# Substitutions in a nanobody designed against a NIPSNAP domain-containing protein

The target is a NIPSNAP domain-containing protein from Actinomycetes, possibly represented here by a single domain. The binder is a 117-residue nanobody, numbered sequentially rather than by an antibody scheme.

Target sequence: MITCVVEYVIDPSKIDAFERFGRRWIELVNRHGGTHHGYFLPAEGASDKALALFSFPSLAAYEEYRALFGVHPDFVEADRIRDESGCVLRYERTFMRPLLPEPPDEG

Starting nanobody: QLQLVESGGGLVQAGGSMRLSCAASGSIIDDIIGWHRQAPGKQRELVAAIRDGLTYYDDSVKGRFTISRDNTKNTVYLQMNSLKVEDTAVYYCARYRYSGGRWTDYWGQGTQVTVSS

The site comprises a target loop (G70, V71 and H72) and flanking helical residues (L68, P73, V76, E77 and R80). In the starting model, the nanobody's CDR2 lies along the loop, while its I32, L46, A49 and Y96 surround target P73. From CDR3, W103 and D105 reach target R80.

All structures and binding outcomes here are predictions, with no affinity measurements behind them. Each variant is built from, and compared with, the best design so far. Substitutions always refer to the nanobody.

## I32K/I50W

I32 in CDR1 rests against target V71 and P73, whereas I50 in CDR2 only grazes V71. The pair is predicted to weaken binding greatly, and no reliable complex emerges. Placing a charged lysine against nonpolar side chains is a plausible cost, although the bulk of W50 may also contribute.

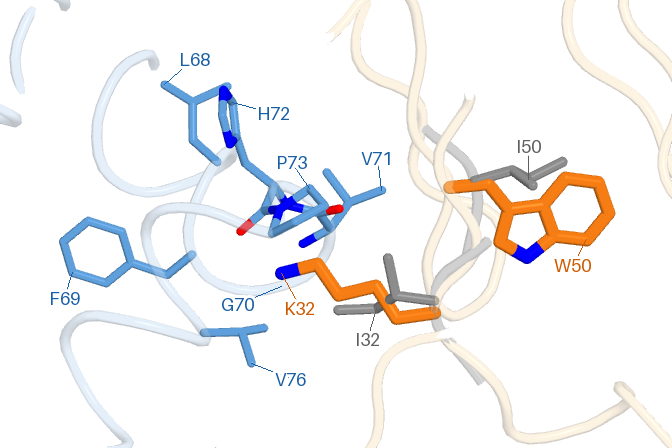
I32K/I50W overlaid on the earlier pose near target V71 and P73, with old side chains gray, new ones orange and target residues blue. Throughout, dashed lines are the polar contacts of just the one model drawn; the text counts only contacts that most of the models share.

## Y98R/T104E

In CDR3, Y98 makes marginal contact with target D83, and T104 with target R80. Predicted affinity is essentially unchanged, so the starting design is retained. R98 forms a salt bridge with target D83 but also approaches the positive target R82, which may cancel the benefit. E104 remains at the fringe of target R80.

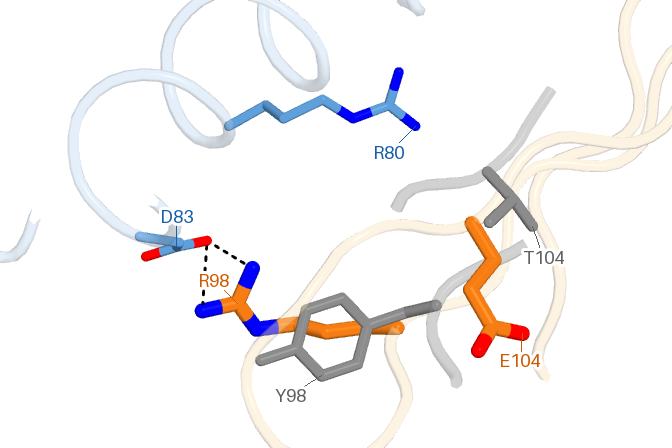
Y98R/T104E with target R80 and D83.

## I50V/R51W

Nanobody I50 scarcely meets target V71, but its neighbor R51 packs against that valine and hydrogen-bonds to the backbone of target G70. Predicted affinity falls sharply, and the binding mode becomes uncertain. A rigid indole probably cannot reproduce the reach and polar tip of arginine, though the milder I50V cannot be excluded as a cause.

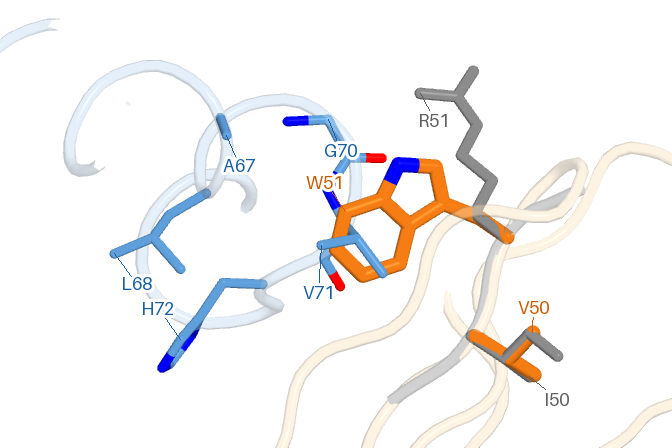
I50V/R51W overlaid on the earlier pose near target G70, V71 and H72.

## I29D/R51K

I29 in CDR1 has no persistent target contact, while R51 engages target G70 and V71. The predicted effect is neutral, and neither substitution is kept. K51 only brushes the loop, and contacts elsewhere rearrange: nanobody W103, for example, trades target R80 for P73, and nanobody Y98 picks up R80. The arginine's hydrogen bond thus appears dispensable here, perhaps because lysine preserves a flexible, positive side chain while other contacts compensate.

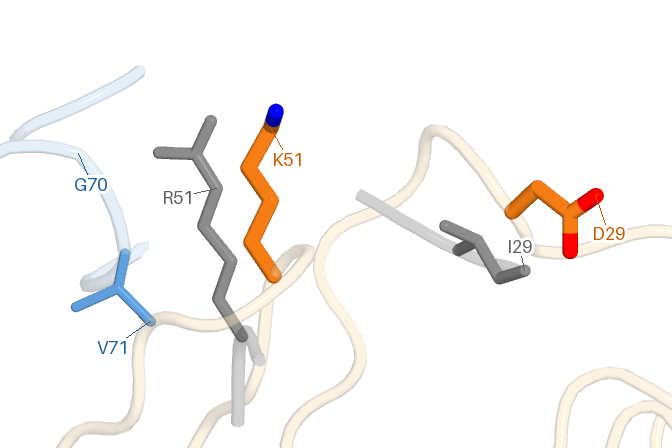
I29D/R51K with target G70 and V71.

## D52G/D105E

Nanobody D52 makes no steady contact. D105 forms a salt bridge with target R80 but lies near the like-charged target E77. Predicted binding stays about level, and the variant is set aside. The pose shifts, leaving E105 without a stable partner, while nanobody I32, Y98 and W103 gain packing on target V76, R80 and P73, respectively. These gains may offset the lost salt bridge.

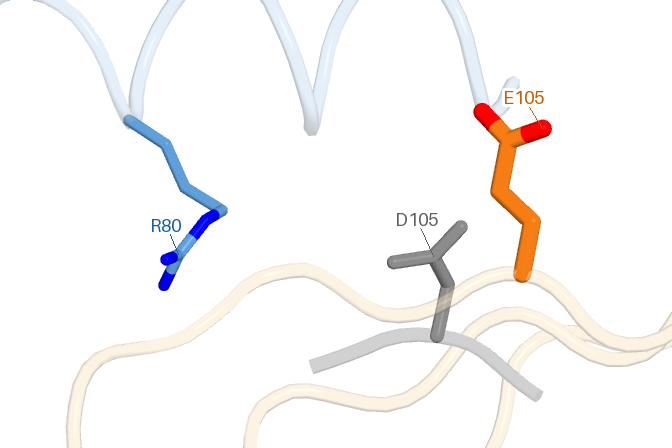
D105E with target R80.

## I32W/R102Y

Nanobody I32 contacts target V71 and P73, and R102 in CDR3 lightly touches target E84. The predicted effect is strongly negative, with no dependable placement of the nanobody. Tryptophan is hydrophobic but may be too large for the space isoleucine occupies. Together with the I32K variant, this suggests that both size and polarity matter there, although neither substitution is tested alone.

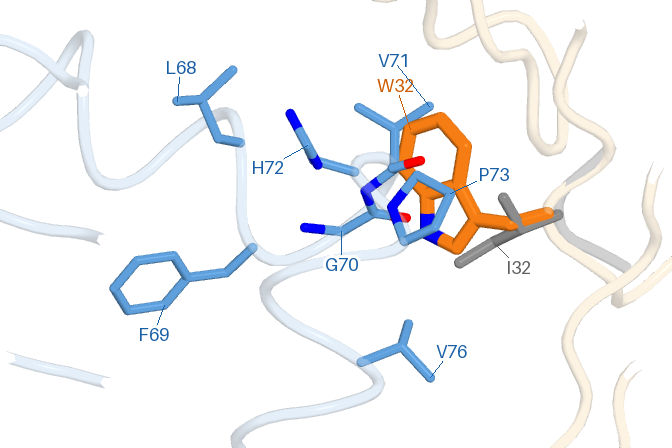
I32W overlaid on the earlier pose near target V71, P73 and V76.

## Y57L/T104P

Y57 in CDR2 has no lasting target contact, and T104 only skims target R80. This variant is predicted to strengthen binding and becomes the best design so far.

Neither new residue holds a contact, but the pose shifts. Nanobody Y56 gains target V71, I32 moves from target V71 to V76, and the backbone of nanobody G100 hydrogen-bonds to target R80. Nanobody A49 and W103 lose packing on target V71 and V76, respectively. Proline restricts backbone rotation and may favor a useful CDR3 shape, though L57 could also act indirectly.

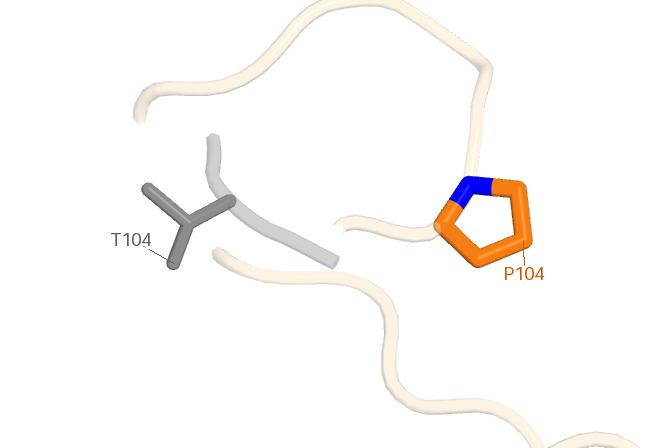
T104P, with the previous nanobody overlaid on the new pose.

## I50L/R51M

In the Y57L/T104P background, I50 still grazes target V71, and R51 still packs there and bonds to the target G70 backbone. A large drop in predicted affinity follows, and the complex cannot be modelled with confidence. Methionine is long and flexible like lysine, so the contrast with the R51K variant hints at a need for charge or polarity. I50L may share responsibility.

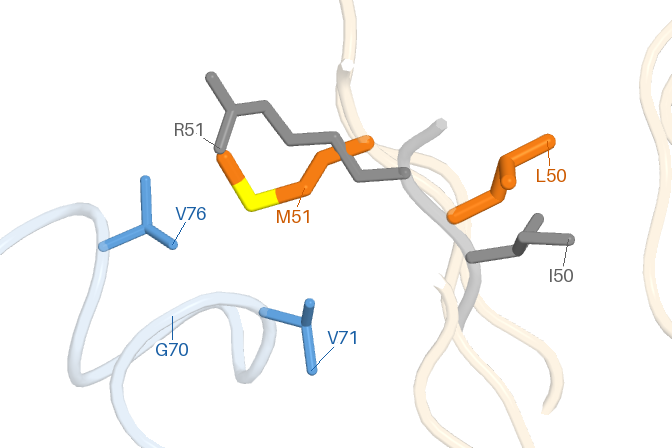
I50L/R51M with target G70, V71 and V76.

## I29T/D52R

Neither I29 in CDR1 nor D52 in CDR2 contacts the target consistently. Predicted affinity rises, and both substitutions are carried forward. T29 and R52 also lack steady partners on the target, so the contacts do not explain the gain.

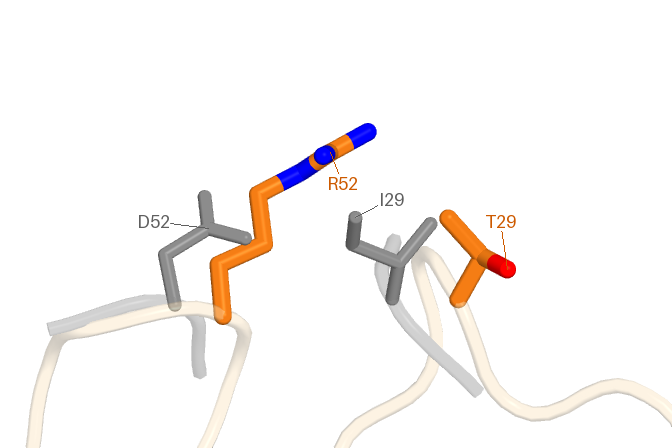
I29T/D52R, with no target residue near enough to be drawn.

## L54N/T55S

In CDR2, L54 now lies against target G70 and V71, while T55 is in slight contact with target A67 and V71. The predicted effect is negative, and the pair is dropped. N54 retains packing only on target V71, S55 behaves much like threonine, and nanobody Y56 loses its contact with V71. A polar amide probably covers this nonpolar part of the loop less well than leucine.

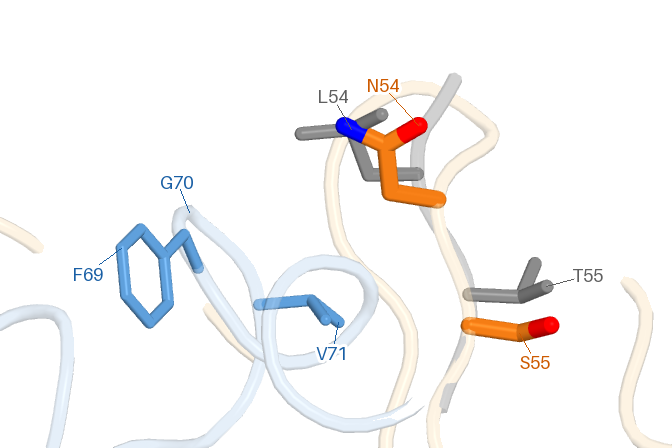
L54N/T55S with target F69, G70 and V71.

## Y56I/Y96W

Nanobody Y56 spans target L68, V71 and H72, and Y96 sits against target P73. Together, the substitutions are predicted to weaken binding. Both new side chains keep the same partners, but framework residue L46 loses target H72 and P73. The altered shapes may disturb neighboring packing even though the substituted positions stay in contact.

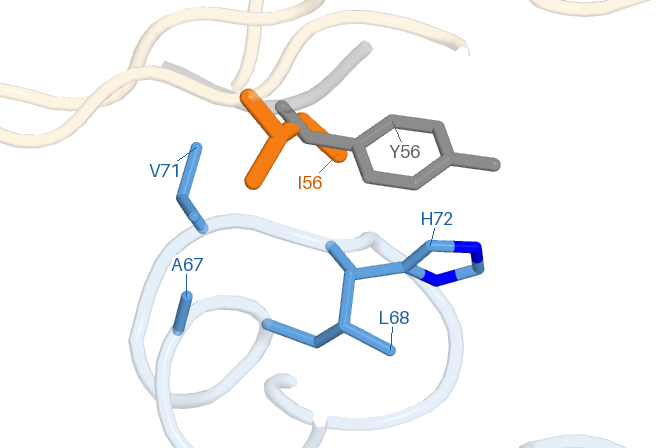
Y56I with target A67, L68, V71 and H72.

## Y56R/S99E

Y56 covers target L68, V71 and H72, whereas S99 in CDR3 hardly reaches target R80. Predicted affinity falls steeply, and no trustworthy pose results. Arginine likely suits this largely nonpolar patch less well than an aromatic ring, although its effect cannot be separated from that of E99.

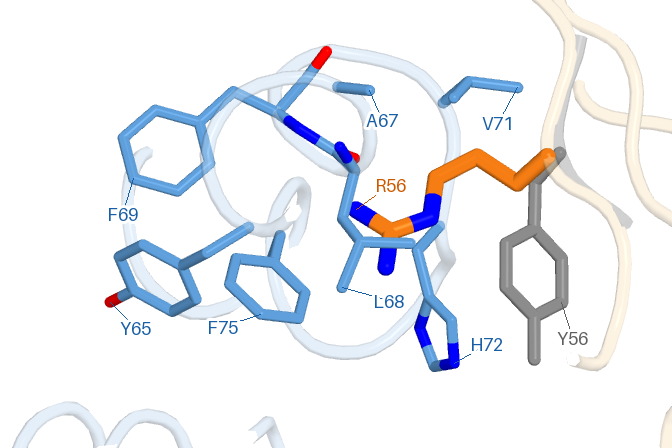
Y56R overlaid on the earlier pose near target L68, V71 and H72.

## I33M/R52G

Nanobody I33 and the previously introduced R52 both lack stable target contacts. The predicted effect is positive, making this the best design so far.

M33 and G52 make no steady contacts either, but CDR3 engages differently. Y98 packs against target R80, and W103 both packs on target P73 and hydrogen-bonds to its backbone. Nanobody R102 gives up a salt bridge with target E27 and packing on E77, while escaping the like charge of target R24. The benefit appears indirect, perhaps through internal packing by methionine or the backbone freedom of glycine.

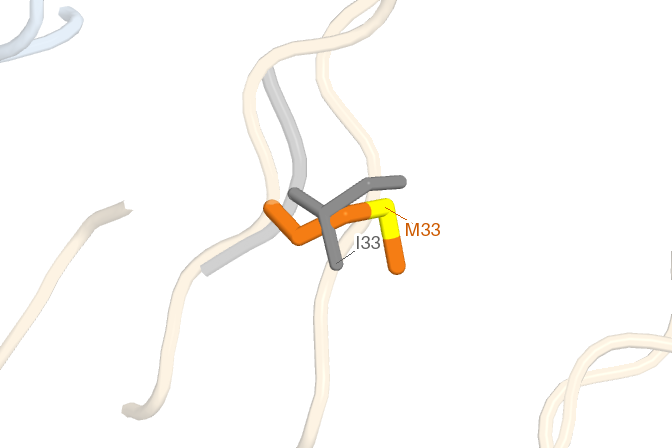
I33M, with no target residue near enough to be drawn.

## R51V/W103P

Nanobody R51 holds target G70 and V71. W103 lies across target P73, V76 and E77 and bonds to the P73 backbone. Replacing both is predicted to weaken binding severely, and the nanobody has no well-defined position. Neither new side chain can donate a hydrogen bond, and both are much smaller, so two anchoring points are probably lost together.

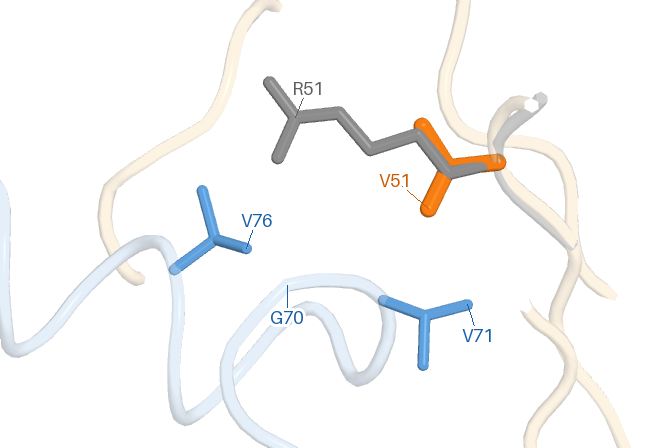
R51V overlaid on the earlier pose near target G70, V71 and V76.

## A49V/W103F

Nanobody A49 now only brushes target V71 and P73, while W103 engages target P73, V76 and E77. The result is a large fall in predicted affinity. V49 packs on target V71 and P73, but F103 has no steady contact. Nanobody I32, R51 and L54 also lose packing on target P73, V71 and G70, respectively. Phenylalanine lacks the indole NH and some of its surface, which may release CDR3, and the larger V49 may push its neighbors off the target.

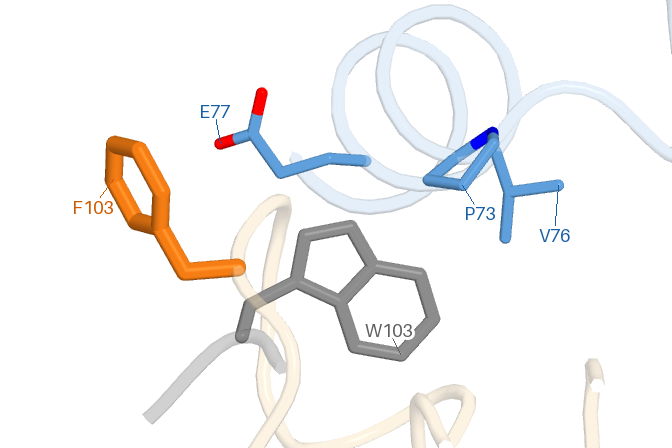
W103F with target P73, V76 and E77.

## G53D/P104S

Neither G53 in CDR2 nor P104 in CDR3 has a persistent target contact. The pair has a strongly negative predicted effect. The new residues likewise make none, but their neighbors suffer: L54 loses target G70, and W103 loses its hydrogen bond to target P73. Glycine and proline have unusual backbone preferences, so either may help position the contact residue next to it.

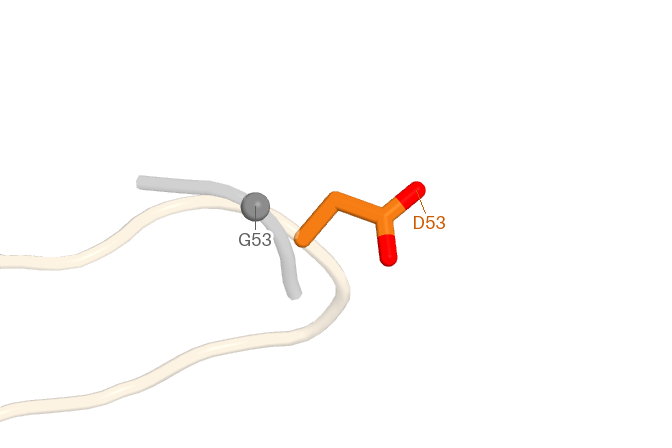
G53D, with no target residue near enough to be drawn.

## Y96D/Y98N

These CDR3 tyrosines rest against the target, Y96 on P73 and Y98 on R80. Binding is predicted to weaken markedly, and no convincing pose is found. Short polar side chains probably cannot replace the rings' packing surface. Because an earlier variant tolerates Y98R, a charge beside target P73 is a reasonable suspect, although that comparison involves a different background.

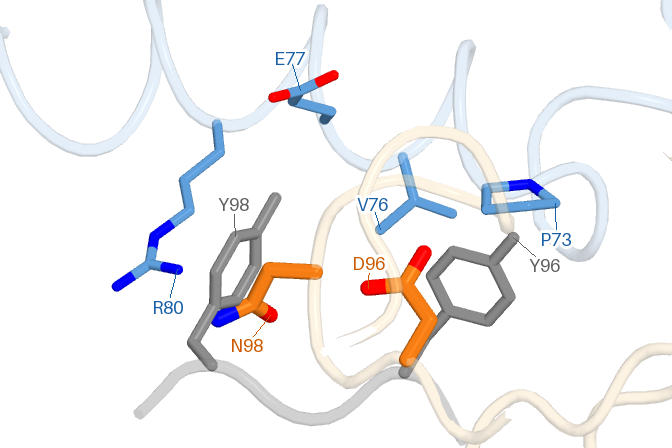
Y96D/Y98N overlaid on the earlier pose near target P73, V76, E77 and R80.

## R51L/Y56E

Nanobody R51 and Y56 both pack on target V71, with R51 also bonding to target G70 and Y56 reaching target L68 and H72. Predicted affinity falls substantially, and the bound arrangement is unresolved. The variant removes a hydrogen-bond donor and puts a carboxylate at a largely nonpolar patch, either of which could account for the loss.

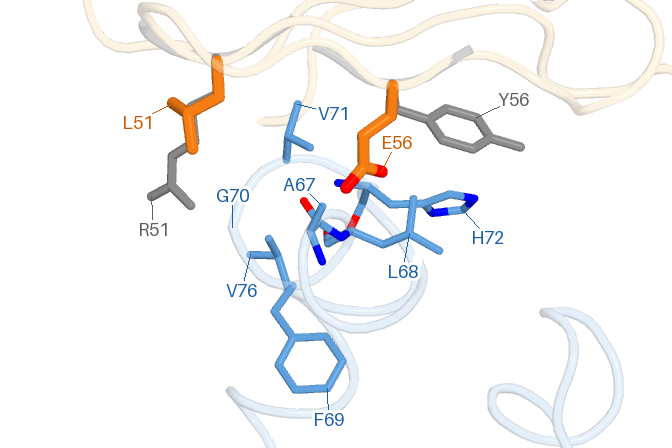
R51L/Y56E overlaid on the earlier pose near target L68, G70, V71 and H72.

## Final design: I29T/I33M/D52G/Y57L/T104P

The best design overall comes from the I33M/R52G variant, which also carries I29T, Y57L and T104P. Its predicted binding is far stronger than that of the start, and its interface is modelled with moderate confidence.

Final nanobody: QLQLVESGGGLVQAGGSMRLSCAASGSITDDIMGWHRQAPGKQRELVAAIRGGLTYLDDSVKGRFTISRDNTKNTVYLQMNSLKVEDTAVYYCARYRYSGGRWPDYWGQGTQVTVSS

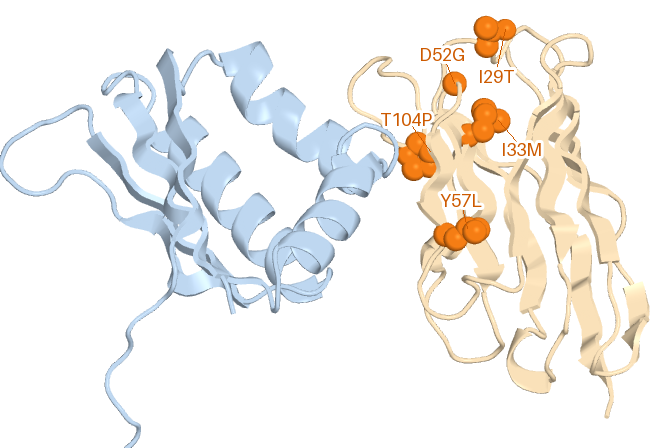
The final complex, with the target pale blue, the nanobody pale orange and side chains that differ from the start as orange spheres.

## What the predictions favor at this site

The predictions favor nonpolar coverage around target V71 and P73. Nanobody I32, L46 and L54 supply medium-sized aliphatic side chains, and Y56 and Y96 supply aromatic rings. Nanobody position 51 appears to prefer a long, positive side chain, with arginine bonding to the target G70 backbone and lysine tolerated in the starting background. Along the target helix, tryptophan at nanobody position 103 combines broad packing with a hydrogen bond to target P73, while nanobody Y98 rests on target R80.

None of the retained substitutions contacts the target steadily, so the predicted gains probably come from how the contact residues are presented. The models accordingly favor keeping nanobody G53 and P104. They disfavor variants with charge at nanobody positions 32, 56 or 96, tryptophan at 32, a hydrophobic residue at 51, a polar one at 54, or a smaller one at 103. Because all substitutions are made in pairs, each single-position preference remains an inference.